# Point mutations in a nanobody designed against an ArsR/SmtB family regulator

The target was a transcription factor of the ArsR/SmtB metalloregulator family, from Actinomycetota. The site was a mostly helical surface on which acidic and basic side chains lay beside hydrophobic ones, and the binder was a nanobody (VHH) of 124 residues.

Target sequence: MMPHNARPVHEAKAVLFRVLGHPARVRILEILADGEQSVGALQAALGLDSSGTSQHLAALRRVGVVESRRAGTSVFYRVDDPRVFDLLSAGRDIIGRRLTTEQSMLVDLRN

Starting nanobody sequence: QVQLVESGGGLVQAGGSLRLSCAASGRTSSIRAMGWFRRAPGKEREFVATIGWLSGKPFYTDSVKGRFTISRDHAKNTVSLQMNSLRPEDTAVYYCAAATPTRNPRKIETYSYWGQGTRVTVSA

The two are predicted to dock like this:
């Protein structure tokens, strides 16, 4: 089934990268690598108010990177497709390759 | 595809301190959690302390909170456990563990890679 408003893949990729290009959203994903987290736990970890945390989570959900569920009065978020963590790790490797080249000491960042 | 090597075990008197270290090698970019489990004489392997590799968030069993501190060094692919105020009941073989997928960092079933263990003996 094809959505009637589907974007070309390079445009969809750009939207995804634009959404990921925020420090709070990267941090949310790093925390979610440990498993599902409540909005309260994410809020506490980020040092943001409830509104700010919810806005970042909504942005991530709109591009399909996170999913939510309700349990009682709490909302929990998770990552269903762990390939987003591979993307974060690739970013770290790219950054670390530059640092390793400058420092010549961090061989393991190439793995 | 991940190899883990522990160090830092030994004999110490109650109230003393030890620092355990565990270095990961191989396909380390896939690691999502690392930490320590222990097996006391006559008991099964139990959770001690683990750390989310991307998050940096530590997790501790209740009996070690405030006494043990886990830390990671991304550059060296190393996790360390500073063990202070040691007690005879901390006597165990301590195993380094690493996980690639993480669903519950406290559960032994999460961890697929294991070191050979390092013995910690705390004398009264």
């Amino acid at each position: 089934m094809m959505p009637h408003n589907a974007r070309p893949v390079h445009e969809a990729k750009a939207v995804l990268f634009r959404v990921l290009g925020h420090p709070a959203r990267v941090r949310i994903l790093e925390i979610l690598a440990d498993g599902e987290q409540s909005v309260g736990a994410l809020q506490a970890a980020l040092g943001l108010d409830s509104s700010g945390t919810s806005q970042h989570l909504a942005a991530l959900r709109r591009v399909g990177v996170v999913e939510s569920r309700r349990a009682g009065t709490s909302v929990f978020y998770r990552v269903d497709d762990p390939r987003v963590f591979d993307l974060l790790s690739a970013g770290r490797d790219i950054i670390g390759r530059r640092l390793t080249t400058e420092q010549s000491m961090l061989v393991d960042l190439r793995n | 595809q991940v190899q883990l090597v522990e160090s830092g075990g030994g004999l110490v008197q109650a109230g003393g301190s030890l620092r355990l270290s565990c270095a990961a090698s191989g396909r380390t970019s896939s690691i999502r959690a690392m930490g320590w489990f222990r097996r006391a004489p006559g008991k099964e392997r139990e959770f001690v302390a683990t750390i989310g590799w991307l998050s940096g968030k530590p997790f501790y069993t209740d009996s070690v909170k405030g006494r043990f501190t886990i830390s990671r060094d991304h550059a060296k692919n190393t996790v360390s456990l500073q063990m202070n105020s040691l007690r005879p009941e901390d006597t165990a073989v301590y195993y380094c563990a690493a996980a690639t997928p993480t669903r519950n960092p406290r559960k032994i079933e999460t961890y697929s890679y294991w070191g050979q263990g390092t013995r910690v003996t705390v004398s009264a």

All structures and binding outcomes described here were predictions, with no affinity measurements behind them. Residues were numbered sequentially along each chain rather than by an antibody scheme.

In the starting model, Arg32 of the binder's CDR1 formed a salt bridge with target Asp86. In CDR2, Leu54 lay against target Glu30, Ala33 and Phe85, while Ser55 hydrogen-bonded to target Asp34 and the backbone of target Arg27. Binder Phe59 (CDR2) and Thr102 (CDR3) also rested against Asp34, and framework His74 met target Arg92. Each candidate carried one mutation and was compared with the baseline, the best design up to that point.

## P105L

The P105L mutation in CDR3 decreased predicted affinity, and the starting design remained the baseline. Binder Pro105 had only grazed target Asp34, yet the leucine candidate could not be placed reliably on the target. Because proline restricts the backbone, its contribution may have lain in shaping the loop.

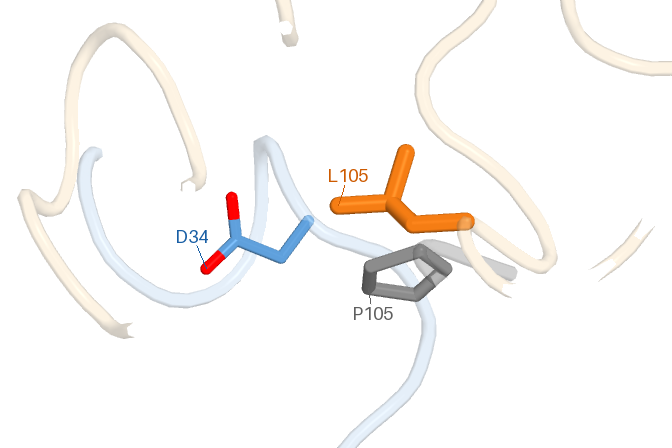
The P105L site, with the old side chain in gray, the new one in orange and target Asp34 in blue. Each close-up shows one of several predicted models, with close polar atoms joined by dashes; only those that persist from model to model count as bonds in the text.

## F59Y

With F59Y in CDR2, predicted affinity increased greatly, and the candidate became the baseline. Binder Tyr59 lay against target Asp34 as the phenylalanine had, but also hydrogen-bonded to it, and binder Pro105 settled against the same residue. The gain probably came from the added hydroxyl, which can donate a hydrogen bond to a carboxylate while the ring keeps its contact.

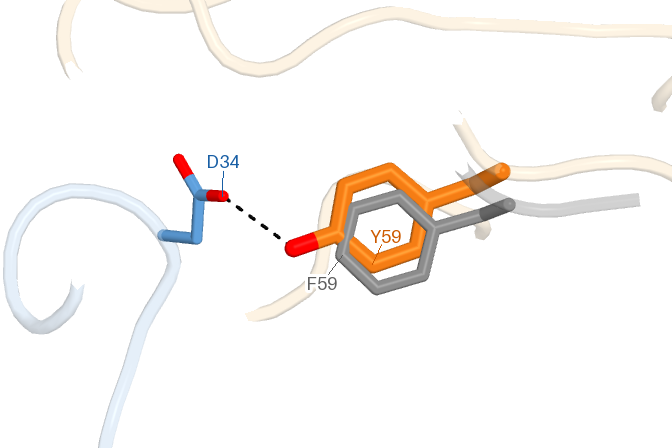
Close-up of F59Y beside target Asp34.

## K57S

Predicted affinity was essentially unchanged by K57S in CDR2, so the mutation was not kept. Binder Lys57 had brushed target Asp34 and Gln37, and serine retained only a marginal contact with Asp34. Although the lysine was near an acidic residue, its charge apparently contributed little.

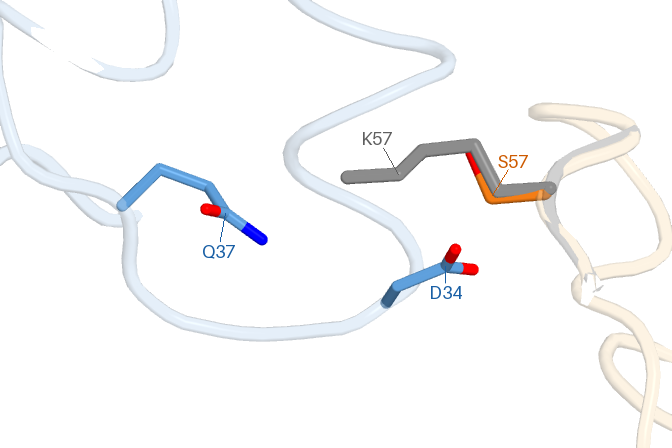
The K57S mutation with target Asp34 and Gln37.

## R32W

R32W in CDR1 caused a large decrease in predicted affinity and was discarded. In the baseline, binder Arg32 lay along target Phe85, formed a salt bridge with Asp86 and hydrogen-bonded to Ser89 on the same helix. No dependable binding arrangement emerged with tryptophan. Its rigid, uncharged ring cannot form a salt bridge and may also have been hard to accommodate.

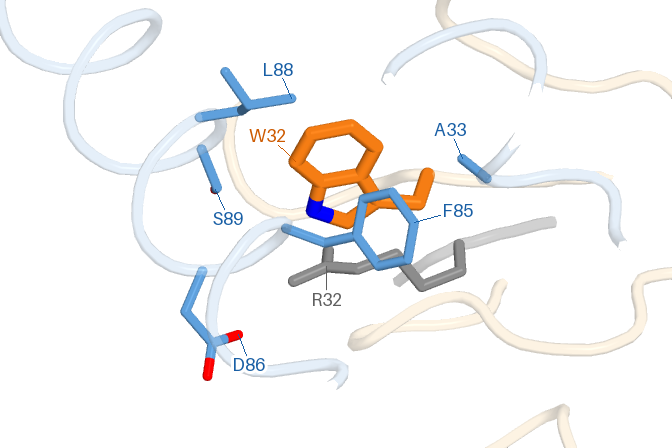
R32W shown with target Ala33, Phe85, Asp86, Leu88 and Ser89.

## S55Q

Predicted affinity decreased sharply with S55Q in CDR2, and the baseline stood. Binder Ser55 had hydrogen-bonded to target Asp34 and the backbone of target Arg27, whereas the placement of the glutamine candidate was uncertain. Glutamine can also form hydrogen bonds, but its polar group sits farther from the main chain and probably could not match the geometry of the short hydroxyl.

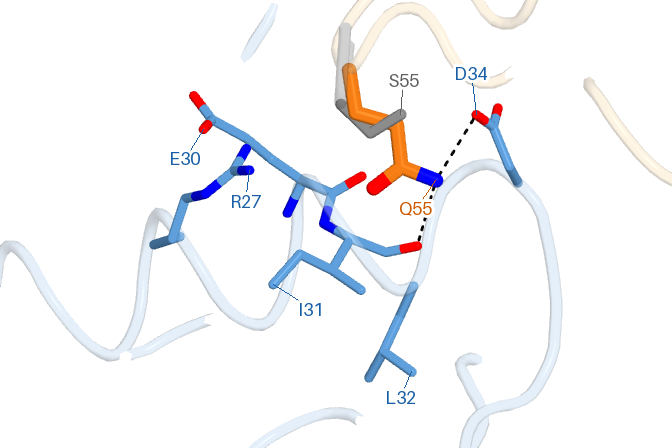
S55Q among target Arg27, Glu30, Ile31, Leu32 and Asp34.

## G52R

The G52R candidate, altered in CDR2, showed a large decrease in predicted affinity and was set aside. Binder Gly52 had made only glancing contact with target Asp34, and the arginine version gave no trustworthy model of the complex. Any attraction to the aspartate was plausibly outweighed by the cost of fitting a long side chain where there had been none.

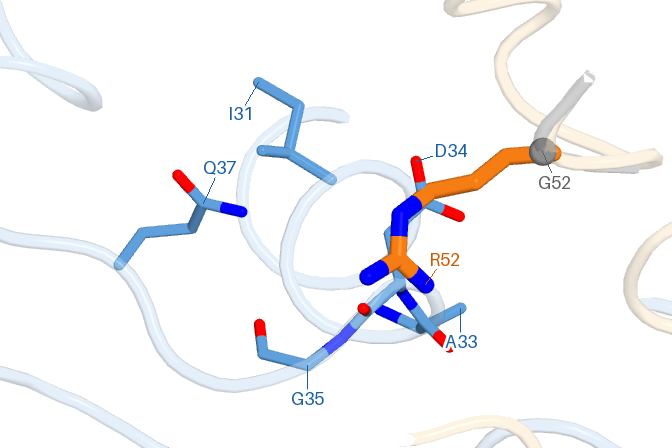
G52R laid onto the earlier design's pose, with target Ile31, Ala33, Asp34, Gly35 and Gln37.

## R32K

Introducing R32K into CDR1 decreased predicted affinity greatly, so arginine was retained. Binder Lys32 kept the salt bridge with target Asp86 but lost the contact with Phe85 and the hydrogen bond to Ser89. Binder Thr102 also shifted from target Asp34 to Ala33 and Phe85. Positive charge alone therefore seemed insufficient, perhaps because arginine's flat guanidinium group can engage neighboring residues that lysine's amine cannot reach at the same time.

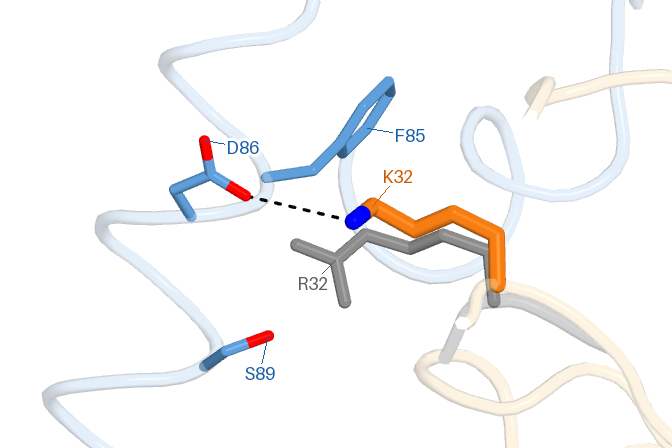
Close-up of R32K with target Phe85, Asp86 and Ser89.

## G52N

A large decrease in predicted affinity followed G52N in CDR2, leaving the baseline as it was. Binder Gly52 had scarcely met target Asp34, and with asparagine the nanobody had no well-defined position on the target. A smaller, neutral residue had thus fared much as arginine did, suggesting that the position offered little room or relied on glycine's backbone flexibility.

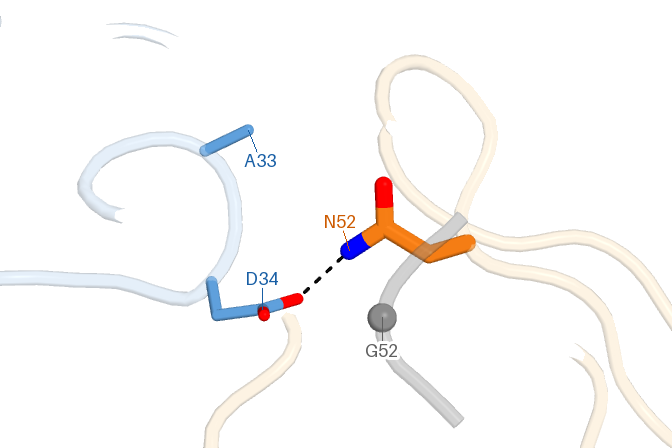
The G52N site beside target Ala33 and Asp34.

## K57T

K57T in CDR2 left predicted affinity about the same and was not adopted. Faint contacts of binder Lys57 with target Asp34 and Gln37 gave way to similarly faint ones with Arg27 and Asp34. Binder Arg32 lost its hydrogen bond to target Ser89 without evident cost, which implied that this bond alone did not account for the advantage of arginine over lysine at position 32.

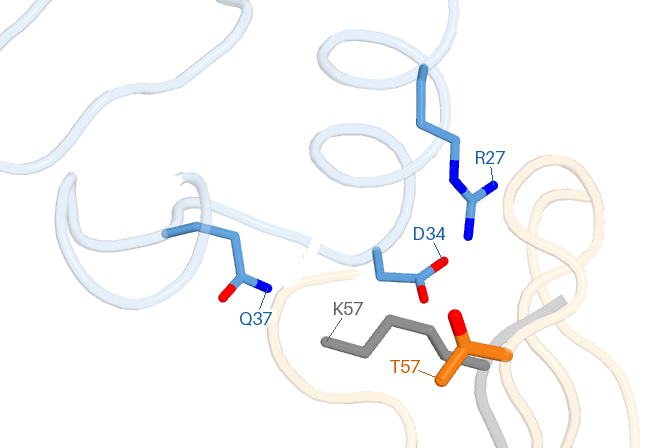
K57T shown with target Arg27, Asp34 and Gln37.

## T102V

Predicted affinity increased with T102V in CDR3, which joined F59Y in the baseline. Binder Val102 rested against target Asp34 as threonine had, and binder Lys57 came into contact with target Ile31. Valine has nearly the shape of threonine, with a methyl in place of the hydroxyl. That hydroxyl had formed no hydrogen bond to the target, so replacing it may have lowered the cost of excluding water.

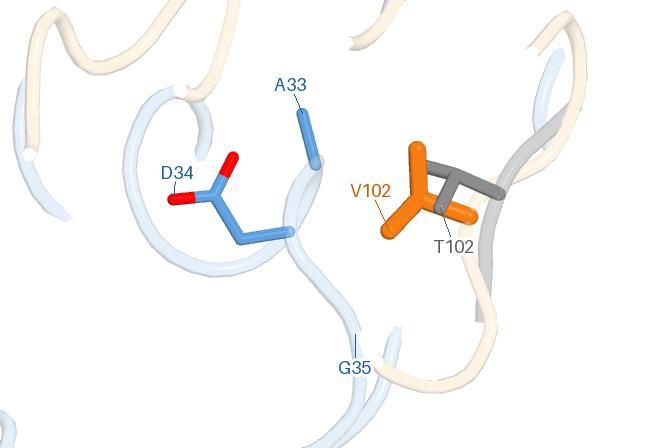
The T102V mutation with target Ala33, Asp34 and Gly35.

## L54V

The CDR2 mutation L54V decreased predicted affinity steeply and was dropped. Binder Leu54 had spanned target Glu30, Ala33 and Phe85, but the valine candidate could not be positioned with confidence. Valine is also hydrophobic, yet it is shorter and branches closer to the backbone, so it probably could not cover this partly nonpolar patch.

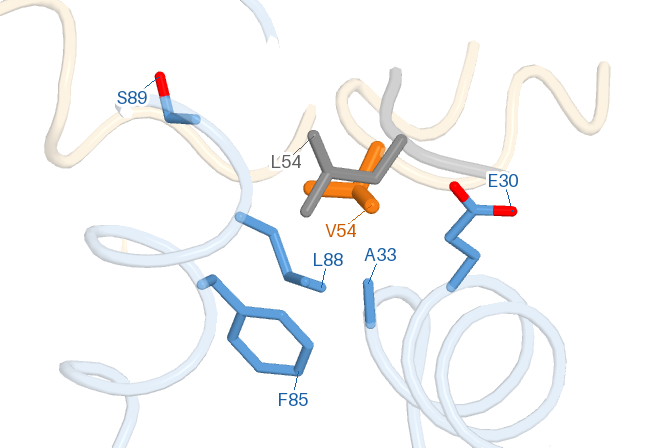
L54V among target Glu30, Ala33, Phe85, Leu88 and Ser89.

## P101R

P101R in CDR3 increased predicted affinity and was carried forward with F59Y and T102V. Binder Pro101 had made no persistent contact with the target, whereas Arg101 hydrogen-bonded to the backbone of target Val79 and lay against Pro82. Arginine's length and its ability to donate hydrogen bonds to backbone carbonyls probably let it extend the interface to this target loop and the adjoining helix.

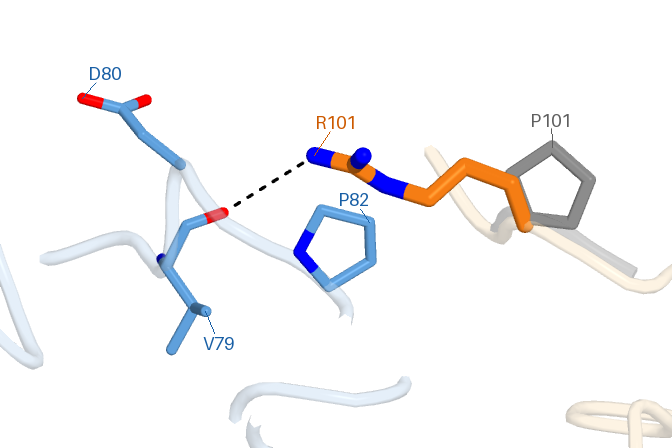
Close-up of P101R with target Val79, Asp80 and Pro82.

## R32K in the Arg101 and Val102 background

When R32K was repeated on the updated baseline, predicted affinity again decreased greatly, and the mutation was rejected. This time binder Lys32 preserved both the salt bridge with target Asp86 and the contact with Phe85, losing only the hydrogen bond to Ser89. Since that bond had disappeared harmlessly with K57T, the contacts did not fully explain so large a decrease.

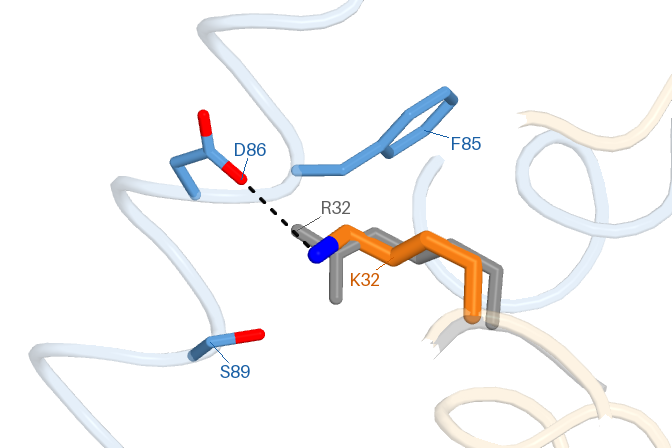
The R32K site with target Phe85, Asp86 and Ser89.

## S55D

For S55D in CDR2, predicted affinity decreased by a wide margin, and serine stayed. The baseline's hydrogen bonds from binder Ser55 to target Asp34 and the Arg27 backbone could not be assessed in the candidate, whose bound orientation was unresolved. Aspartate lacks a donor hydroxyl and would bring negative charge near target Glu30 and Asp34. Taken with S55Q, this pointed to a need for a small, neutral donor.

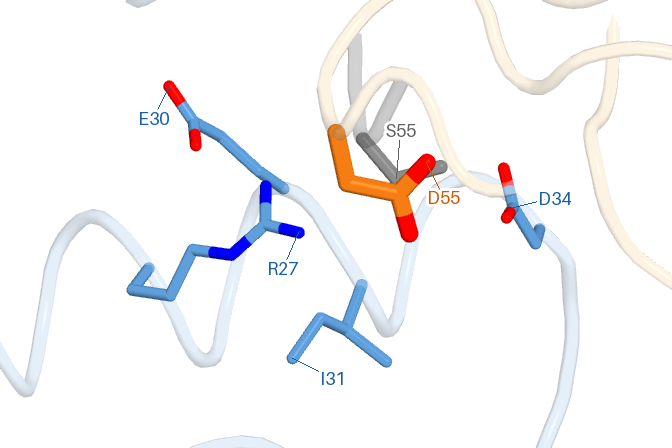
S55D laid onto the earlier design's pose, with target Arg27, Glu30, Ile31 and Asp34.

## R32M

Predicted affinity decreased with R32M in CDR1, and the baseline was kept. Binder Met32 still lay against target Phe85 but formed neither the salt bridge with Asp86 nor the hydrogen bond to Ser89. The penalty was nevertheless smaller than for lysine or tryptophan. A flexible, nonpolar chain may have reproduced arginine's fit against the helix better than either, although the contacts did not establish this.

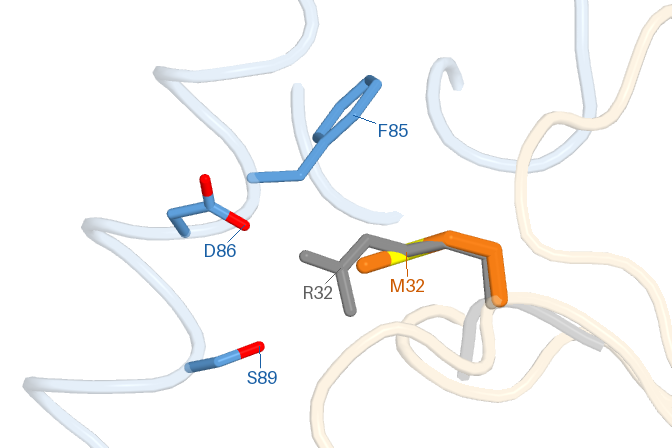
R32M beside target Phe85, Asp86 and Ser89.

## Y59F

The CDR2 reversion Y59F decreased predicted affinity, so tyrosine was retained. Binder Phe59 stayed against target Asp34 without the hydrogen bond, and binder Arg101 lost its contact with target Pro82. The result agreed with F59Y and supported a role for the hydroxyl in a different sequence background.

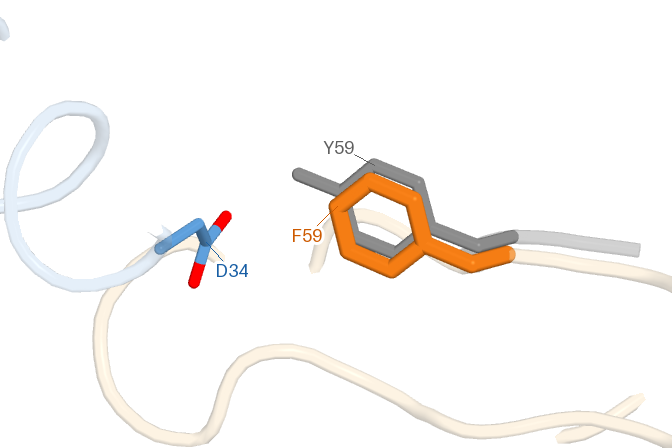
The Y59F mutation with target Asp34.

## V102I

V102I in CDR3 produced a large decrease in predicted affinity and was not taken further. Binder Ile102 contacted target Asp34 just as valine had, so the contacts offered no explanation. One possibility was that the extra carbon on a stiff, β-branched side chain fitted poorly in the space that valine had occupied.

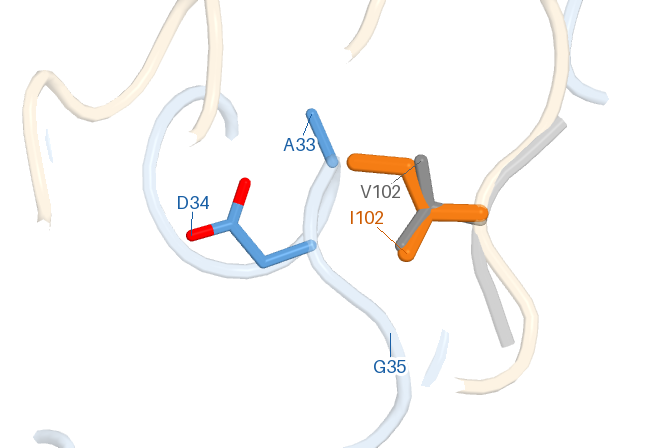
Close-up of V102I with target Ala33, Asp34 and Gly35.

## V102H

With V102H in CDR3, predicted affinity decreased, and valine remained in the baseline. Binder His102 gave up the contact with target Asp34, lying instead against Ala33, Pro82 and Phe85 and hydrogen-bonding to the Val79 backbone. Binder Pro105 moved against target Asp34, while binder Arg101 lost contact with target Pro82. Histidine may have been tolerated better than isoleucine because it reached a different surface, though there it apparently competed with Arg101.

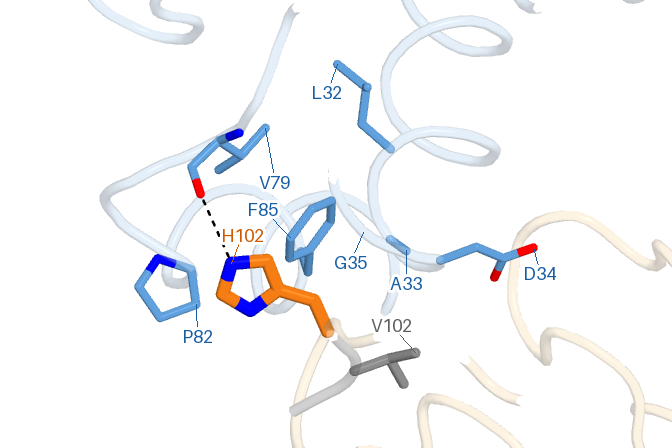
V102H among target residues including Ala33, Asp34, Val79, Pro82 and Phe85.

## F59Y, P101R and T102V combined

The best design of the series carried F59Y, P101R and T102V. Its predicted affinity was far higher than that of the starting nanobody, and its interface was modelled with confidence.

Final nanobody sequence: QVQLVESGGGLVQAGGSLRLSCAASGRTSSIRAMGWFRRAPGKEREFVATIGWLSGKPYYTDSVKGRFTISRDHAKNTVSLQMNSLRPEDTAVYYCAAATRVRNPRKIETYSYWGQGTRVTVSA

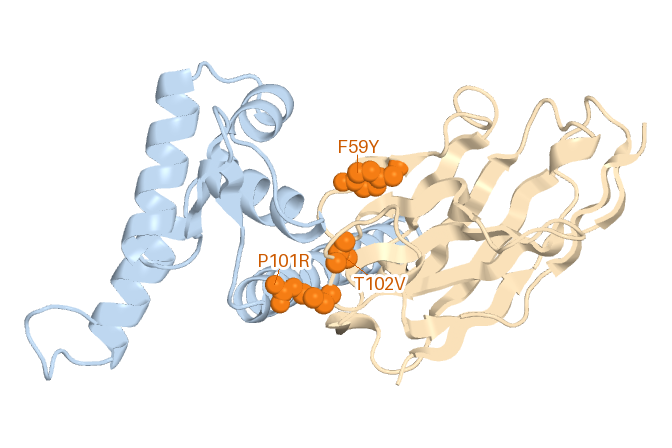
The whole final complex, with the target in pale blue, the binder in pale orange and side chains that differ from the start as orange spheres.

The predictions favored a binder that surrounded target Asp34 with neutral hydrogen-bond donors and close-fitting side chains, namely a short hydroxyl at Ser55, a hydroxyl-bearing ring at Tyr59 and a compact nonpolar group at Val102. They also favored leucine at binder position 54 to span target Glu30, Ala33 and Phe85. Arginine was preferred at binder position 32, facing target Phe85, Asp86 and Ser89, and at position 101, reaching target Pro82 and the Val79 backbone. Binder His74 lay against and hydrogen-bonded to target Arg92 in the final model but was never varied. Binder position 57 tolerated serine and threonine, although both were tested before Lys57 contacted target Ile31.

The predictions argued against adding a side chain at binder Gly52, lengthening or charging Ser55, shortening Leu54, enlarging Val102, removing the Tyr59 hydroxyl or exchanging Pro105 for leucine, and they disfavored every replacement tried for Arg32. Even the conservative mutations R32K, L54V and V102I greatly decreased predicted affinity, suggesting that this surface called for a particular side-chain shape as well as suitable charge or hydrophobicity.